# Reading a nanobody interface with a RidA family protein

The target, a RidA family protein from Natrialbaceae: MENEQIAESRPVRASESSRKQRDGSAFTGAFGKKTGSSDLLFLEGTLPEQDGEVARTEPPSRQLEICLENLEAELRRYGKDPSHVLQLTLYLADMDAYRSVNETYEEFFDETQPARTTVGVCELLGGAAVTIDGVVAIE

The starting binder, a 117-residue nanobody: EVQLVESGGGLVQPGRSLTLSCAASGFSGTFRNVGWYRQAPGKQRELVAAIGYVLTEYADSVKGRFTISRDNAKNSIYLQMNSLRPEDTALYYCAAGTGFISSIKYWGQGTQVTVSS

Modelled complex:
């Protein structure tokens, strides 16, 4: 009975998984998150697009808000919500923005968090300060 | 500290219109996502309309008839309800969150809308 397996999605939280400050920065995200299903959606990079344009002049934390809202909109098209996100990669054009971006991120993912990687890069498409991609459980 | 106060509910005849308002206070910025939910007797609370920075979402049952809007300068959200039907009768709640549209943190106490002849 396929339907009895859909409740298996839960984050891997363990004695091995600890969110501790390192070098004065707080790290966010679960160590891992497993799916209870056999099918996955791999997301393309999500830009902070508003009204068809990258919101490049907005602060990085605002750009993350736009990215996450765009992600939520796409998840709804598949009948899913953010709790189904298994892994998320956060790209920053300037790591000096890490703390403000992370604070905003934590407000969005305060109950169930995907596994997260955060990467600083030289430049992002469209002049964005923040972009994201990820993997979603869709079954 | 955060308070959401609905107004504009009442008794109306089918086919008429109402505008609901929600005033928010106690939040130091603009709220990131806001919405209207409703609950009819014996039913679960359901989304009517939600508005974020880039997205506006409506329940299928109200598309084309209801319009959500926000005025960030007044910390207010509105629901224009046109072509009201008896099945729109419910207690309407203003809702707000600091994250995803699906993640509501604050609820108002509700305003009753009754559609009957």
């Amino acid at each position: 009975m396929e339907n009895e397996q859909i409740a298996e999605s839960r984050p891997v939280r363990a004695s091995e998984s600890s969110r501790k400050q390192r070098d004065g920065s707080a790290f966010t995200g679960a160590f891992g998150k497993k799916t209870g299903s056999s099918d996955l959606l791999f997301l393309e990079g999500t830009l902070p697009e508003q009204d068809g344009e990258v919101a490049r002049t907005e602060p990085p934390s605002r750009q993350l808000e736009i990215c996450l809202e765009n992600l939520e909109a796409e998840l709804r098209r598949y009948g899913k919500d953010p709790s189904h996100v298994l892994q998320l990669t956060l790209y920053l054009a300037d790591m000096d923005a890490y703390r403000s971006v992370n604070e905003t991120y934590e407000e969005f993912f305060d109950e169930t968090q995907p596994a997260r990687t955060t990467v600083g890069v030289c430049e992002l498409l469209g002049g964005a300060a923040v972009t994201i991609d990820g993997v979603v459980a869709i079954e | 500290e955060v308070q959401l106060v609905e107004s504009g509910g009442g008794l109306v005849q089918p086919g008429r219109s109402l505008t609901l308002s929600c005033a928010a206070s106690g939040f130091s910025g603009t709220f990131r996502n806001v919405g209207w939910y409703r609950q009819a007797p014996g039913k679960q609370r359901e989304l009517v309309a939600a508005i974020g920075y880039v997205l506006t979402e409506y329940a299928d049952s109200v598309k084309g008839r209801f319009t959500i809007s926000r005025d960030n300068a007044k910390n207010s959200i509105y629901l224009q309800m046109n072509s009201l039907r008896p099945e729109d009768t419910a207690l309407y709640y203003c809702a707000a969150g600091t994250g995803f549209i699906s993640s509501i943190k604050y609820w108002g106490q509700g305003t009753q809308v009754t559609v009957s002849s």

The site is largely helical and rich in acidic residues, including the target's Glu65, Glu69, Glu72 and Glu107. Beside them, its Leu68, Pro82, Phe108 and Phe109 form a hydrophobic patch.

Numbering is sequential along each chain, not by an antibody scheme. Every mutation is made in the binder, on the best version so far, called the working design. All structures and binding outcomes here are computer predictions, not measurements.

## 1. Tyr53→Glu

Tyr53, in CDR2, packs against the target's Arg62 and Glu65 and hydrogen-bonds to both, while its backbone bonds to Glu69. Does Tyr53→Glu weaken the interaction?

Prediction: Yes, it weakens it greatly. No reliable pose emerges. The target's nearby glutamates probably repel the added negative charge.

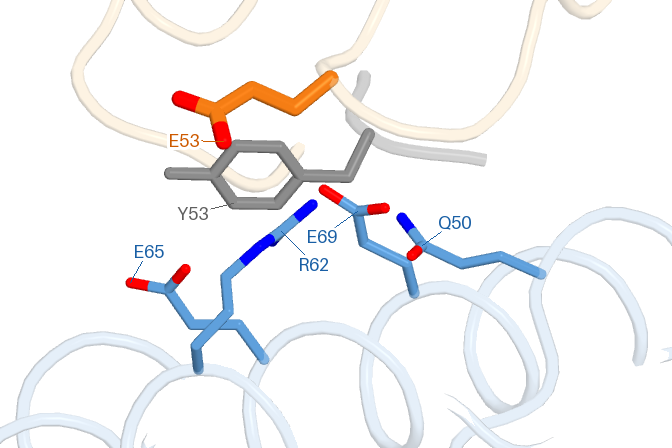
Tyr53→Glu, with the old side chain gray, the new one orange, and target residues Gln50, Arg62, Glu65 and Glu69 blue. Each close-up shows one of several predicted models, with close polar atoms joined by dashes; the text follows the consensus of the predictions, so the two can differ.

## 2. Ile101→Lys

In CDR3, Ile101 makes a backbone hydrogen bond to the target's Glu72. Is Ile101→Lys likely to strengthen binding?

Prediction: No, it probably weakens it severely. The mutant cannot be placed with confidence. Lysine could make the same backbone bond, so the contacts leave this loss unexplained.

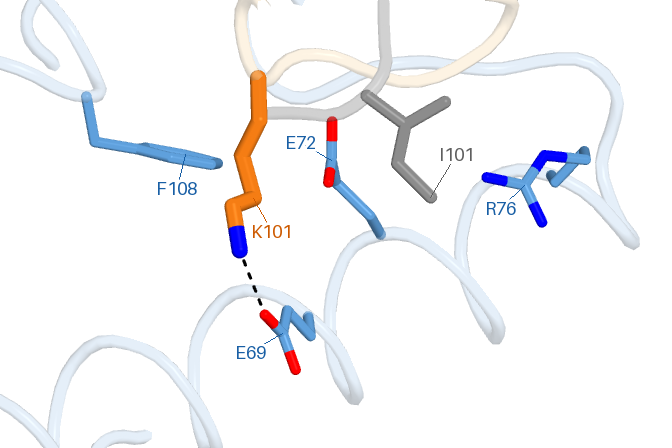
Ile101→Lys beside the target's Glu69, Glu72 and Arg76.

## 3. Ser103→Phe

Ser103, in CDR3, has no steady contact with the target. Does Ser103→Phe give the target a stronger partner than the working design?

Prediction: Yes, a stronger partner. The ring packs against the target's Pro82, Ser83, Phe109 and Thr112, although the binder's Leu55 loses contact with target Ala73. Covering more of the hydrophobic patch likely explains the gain. Phe103 is carried forward.

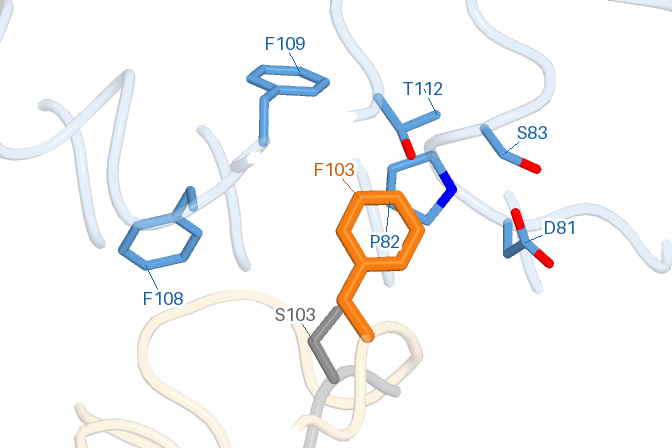
Ser103→Phe with the target's Pro82, Ser83, Phe109 and Thr112.

## 4. Phe100→Tyr

Phe100, in CDR3, nestles among the target's Leu68, Glu72, Pro82, Phe108 and Phe109. Does the Phe100→Tyr mutant still hold on as well as before?

Prediction: No, it holds on far less well. No convincing complex forms. Tyrosine adds only a hydroxyl, which suggests that this mostly nonpolar pocket lacks the room or a bonding partner for it.

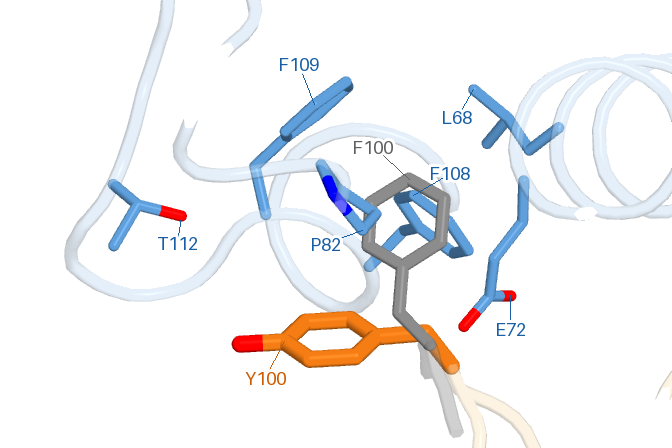
Phe100→Tyr among the target's Leu68, Pro82, Phe108 and Phe109.

## 5. Ser102→Ile

Ser102, in CDR3, hydrogen-bonds to the target's Glu72 through both backbone and side chain, and rests against its Asp81. Would we regret ordering Ser102→Ile?

Prediction: Probably; binding gets much worse. The pose becomes uncertain. Isoleucine cannot replace the hydroxyl's bond, and its branched bulk may crowd the loop.

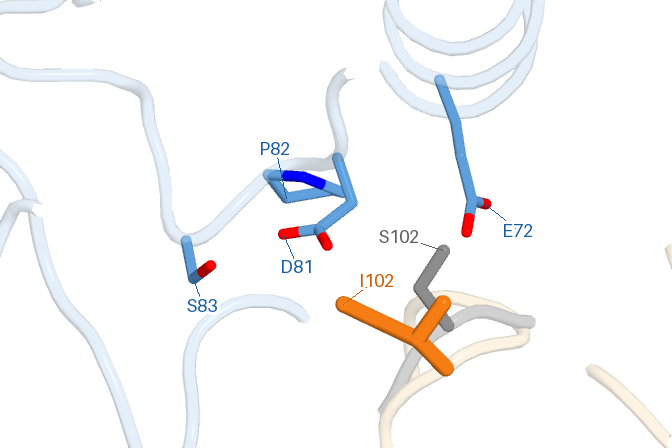
Ser102→Ile near the target's Glu72, Asp81 and Pro82.

## 6. Val54→His

Val54, in CDR2, touches the target's Gln50, Ile66 and Glu69, with a backbone hydrogen bond to the last. Does Val54→His weaken the interaction?

Prediction: No, the interaction tightens. Histidine keeps those contacts and adds a hydrogen bond to the target's Asn70, the likely source of the gain. Elsewhere, the binder's Phe103 slips off target Phe109. His54 joins the working design.

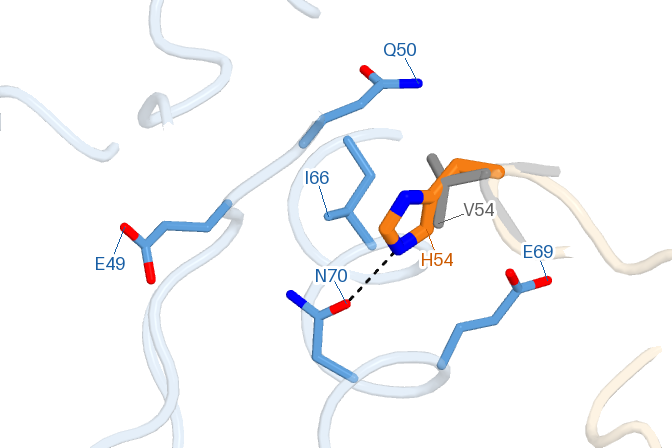
Val54→His with the target's Gln50, Ile66, Glu69 and Asn70.

## 7. Asn33→Thr

Asn33, in CDR1, makes no lasting contact with the target. Is Asn33→Thr likely to strengthen binding?

Prediction: No, it is probably neutral. Threonine does not engage the target either, which may be why. The binder's Tyr53 gains a hydrogen bond to target Glu58, and its Ser102 touches target Asp81, without net benefit. Asn33 stays.

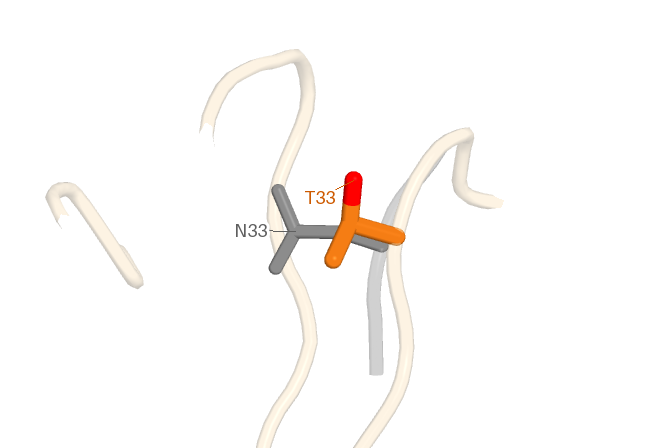
Asn33→Thr, with no target residue close enough to draw.

## 8. Phe100→Leu

The binder's Phe100 sets an aromatic ring into the hydrophobic patch. Does Phe100→Leu offer the target a stronger partner?

Prediction: No, a weaker one. Leucine keeps most of the contacts but trades the target's Phe109 for Glu69. The binder's Phe103 shifts from target Ser83 to Phe109, and its Arg32 stops packing against target Glu65. The smaller side chain probably underfills the pocket.

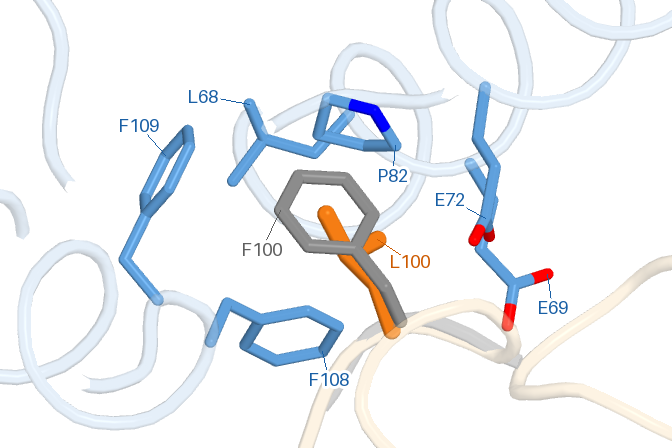
Phe100→Leu among the target's Leu68, Glu69, Phe108 and Phe109.

## 9. Gly99→Phe

Gly99, in CDR3, only grazes the target's Glu107 and Phe108. Does the Gly99→Phe mutant hold on as well as the working design?

Prediction: No, its hold is much poorer. The new ring reaches the target's Glu72, Pro82, Phe108 and Phe109, and neighboring binder residues gain contacts too. But the binder's Phe100, Arg32 and Tyr53 lose their packing against target Leu68, Phe108 and Glu65, respectively. Two rings seem to compete for one patch, unsettling the fit.

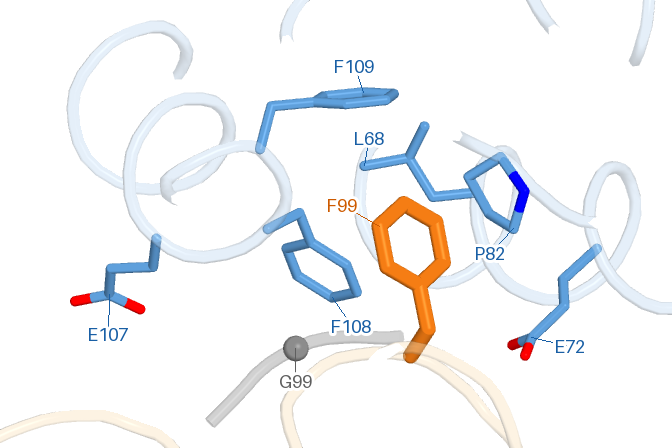
Gly99→Phe with the target's Glu72, Pro82, Glu107 and Phe108.

## 10. Leu55→Lys

Leu55, in CDR2, leans on the target's Glu69 and makes a backbone hydrogen bond to it. Is Leu55→Lys an order we would regret?

Prediction: Probably; binding falls sharply. There is no trustworthy pose to inspect. Leucine's nonpolar packing may matter more here than any attraction between lysine and glutamate.

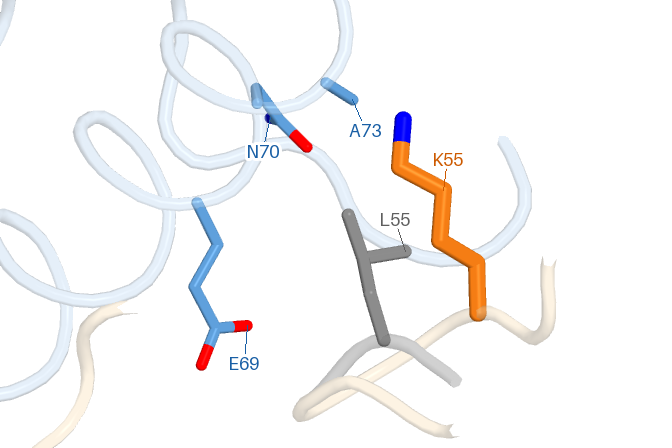
Leu55→Lys beside the target's Glu69, Asn70 and Ala73.

## 11. Tyr53→Thr

The binder's Tyr53 now lies against the target's Arg62, Glu65 and Ile66, with its backbone bonded to Glu69. Does Tyr53→Thr weaken the interaction?

Prediction: No, it tightens greatly. Threonine makes backbone and side-chain hydrogen bonds to both Arg62 and Glu69 of the target, and packs against its Glu65 and Glu69. The binder's Arg32 now packs against target Glu107 and escapes the like charge of target Arg62, while binder Phe103 regains target Phe109. A short, neutral, polar side chain probably lets the loop settle closer. Thr53 is kept.

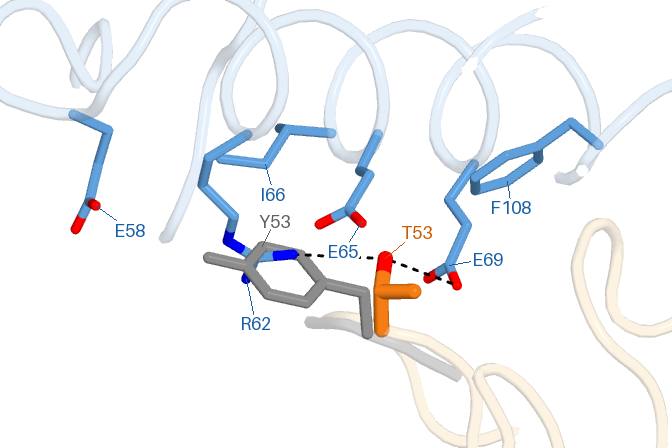
Tyr53→Thr with the target's Arg62, Glu65, Ile66 and Glu69.

## 12. Phe103→Leu

The binder's Phe103 covers the target's Pro82, Ser83 and Phe109. Is Phe103→Leu likely to strengthen binding?

Prediction: No, it probably weakens it. Leucine merely brushes the patch and its rim. Though hydrophobic, it apparently lacks the ring's reach.

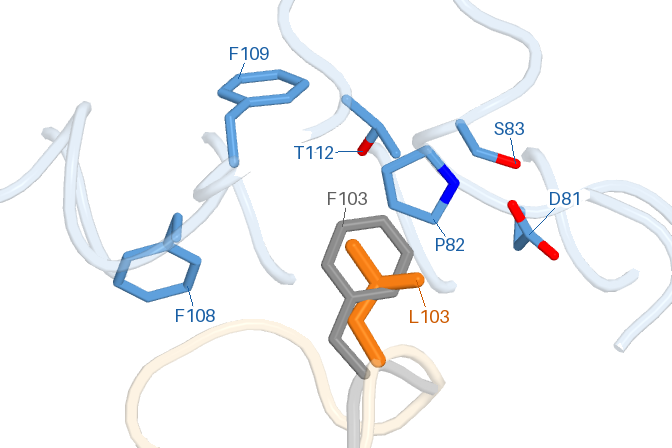
Phe103→Leu near the target's Pro82, Ser83 and Phe109.

## 13. Arg32→Gln

Arg32, in CDR1, forms salt bridges with the target's Glu65 and Glu107, and packs against both and Phe108. Would Arg32→Gln give the target a stronger partner?

Prediction: No, a far weaker one. Glutamine scarcely reaches those residues. The binder's Glu57 also stops packing against target Arg76, and its Thr98 loses a hydrogen bond to the backbone of target Glu107. The missing salt bridges are the likeliest cause.

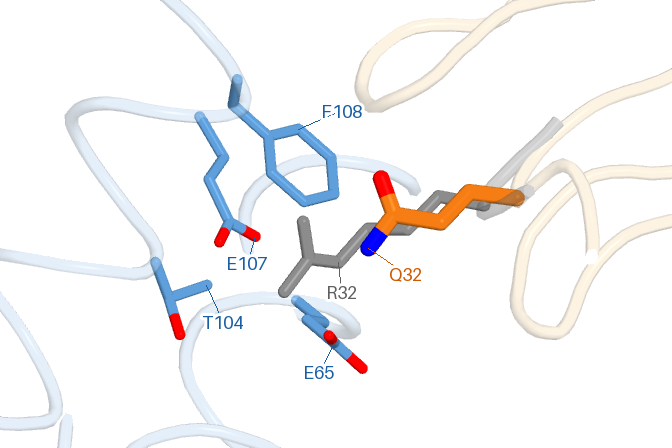
Arg32→Gln with the target's Glu65, Glu107 and Phe108.

## 14. Phe100→Leu

With Thr53 now in the binder, its Phe100 still touches the target's Leu68, Glu72, Pro82, Phe108 and Phe109. In this setting, does the Phe100→Leu mutant hold on as well as the working design?

Prediction: No, it holds on far less well. Leucine again exchanges the target's Phe109 for Glu69. Despite some new packing elsewhere, the binder's Glu57 and Thr98 lose the same contacts as in mutant 13. Poor filling of the pocket remains the plausible reason.

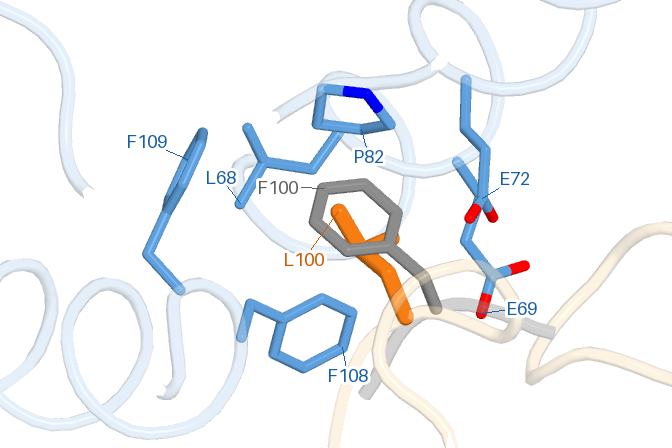
Phe100→Leu beside the target's Glu69, Pro82, Phe108 and Phe109.

## 15. Gly52→Arg

Gly52, in CDR2, makes only glancing contact with the target's Glu69. Would we be sorry to have ordered Gly52→Arg?

Prediction: Probably; binding gets far worse. The mutant finds no dependable pose. Arginine's charge suits an acidic surface, but there may be no room for it here.

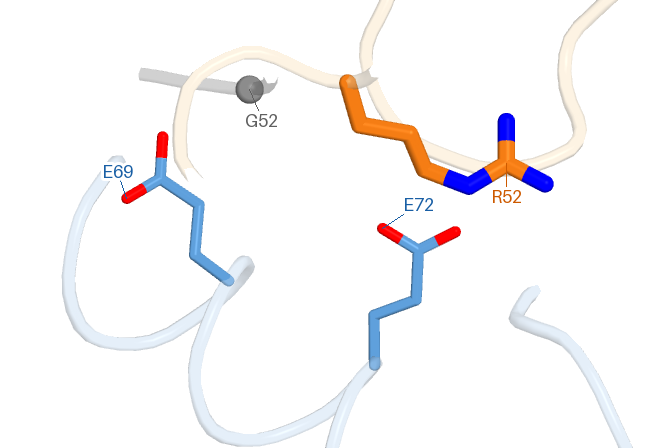
Gly52→Arg near the target's Glu69 and Glu72.

## 16. Ser102→Arg

The binder's Ser102 still bonds to the target's Glu72 through backbone and hydroxyl. Does Ser102→Arg weaken the interaction?

Prediction: Yes, drastically. As with isoleucine, no clear pose results. That two such different large residues both fare badly suggests the position needs serine's small size, its hydroxyl, or both.

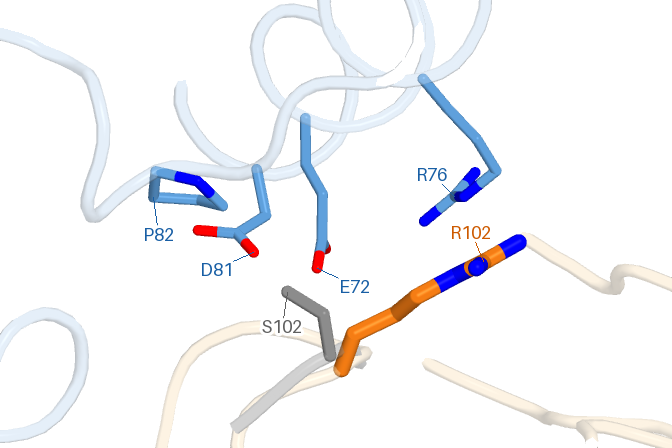
Ser102→Arg laid onto the working design's pose, with the target's Glu72, Arg76, Asp81 and Pro82.

## What the target wants

The best design carries Tyr53→Thr + Val54→His + Ser103→Phe and is predicted to bind far better than the start, with a confidently modelled interface.

Its sequence: EVQLVESGGGLVQPGRSLTLSCAASGFSGTFRNVGWYRQAPGKQRELVAAIGTHLTEYADSVKGRFTISRDNAKNSIYLQMNSLRPEDTALYYCAAGTGFISFIKYWGQGTQVTVSS

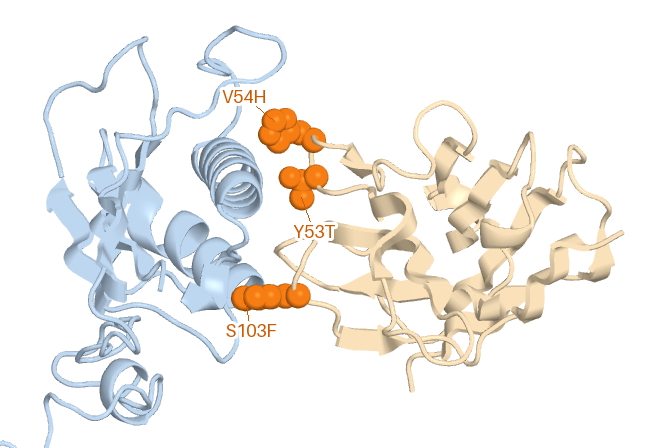
The whole final complex, with the target pale blue, the binder pale orange, and side chains that differ from the start as orange spheres.

On the hydrophobic patch, the predictions favor phenylalanine at binder positions 100 and 103. Leucine falls short at both, as does tyrosine at 100.

On the polar surface, they favor precisely placed binder side chains: Arg32 bridging target Glu65 and Glu107, compact Thr53 bonding to target Arg62 and Glu69, His54 reaching target Asn70, and small Ser102 bonding to target Glu72.

They disfavor glutamate at binder position 53 and bulky replacements for Gly52, Gly99 and Ser102. Nor does this acidic site reward positive charge wherever it is put: lysine or arginine, as tried at 52, 55, 101 and 102, sharply lowers predicted binding. Charge appears to help only where the side chain also fits.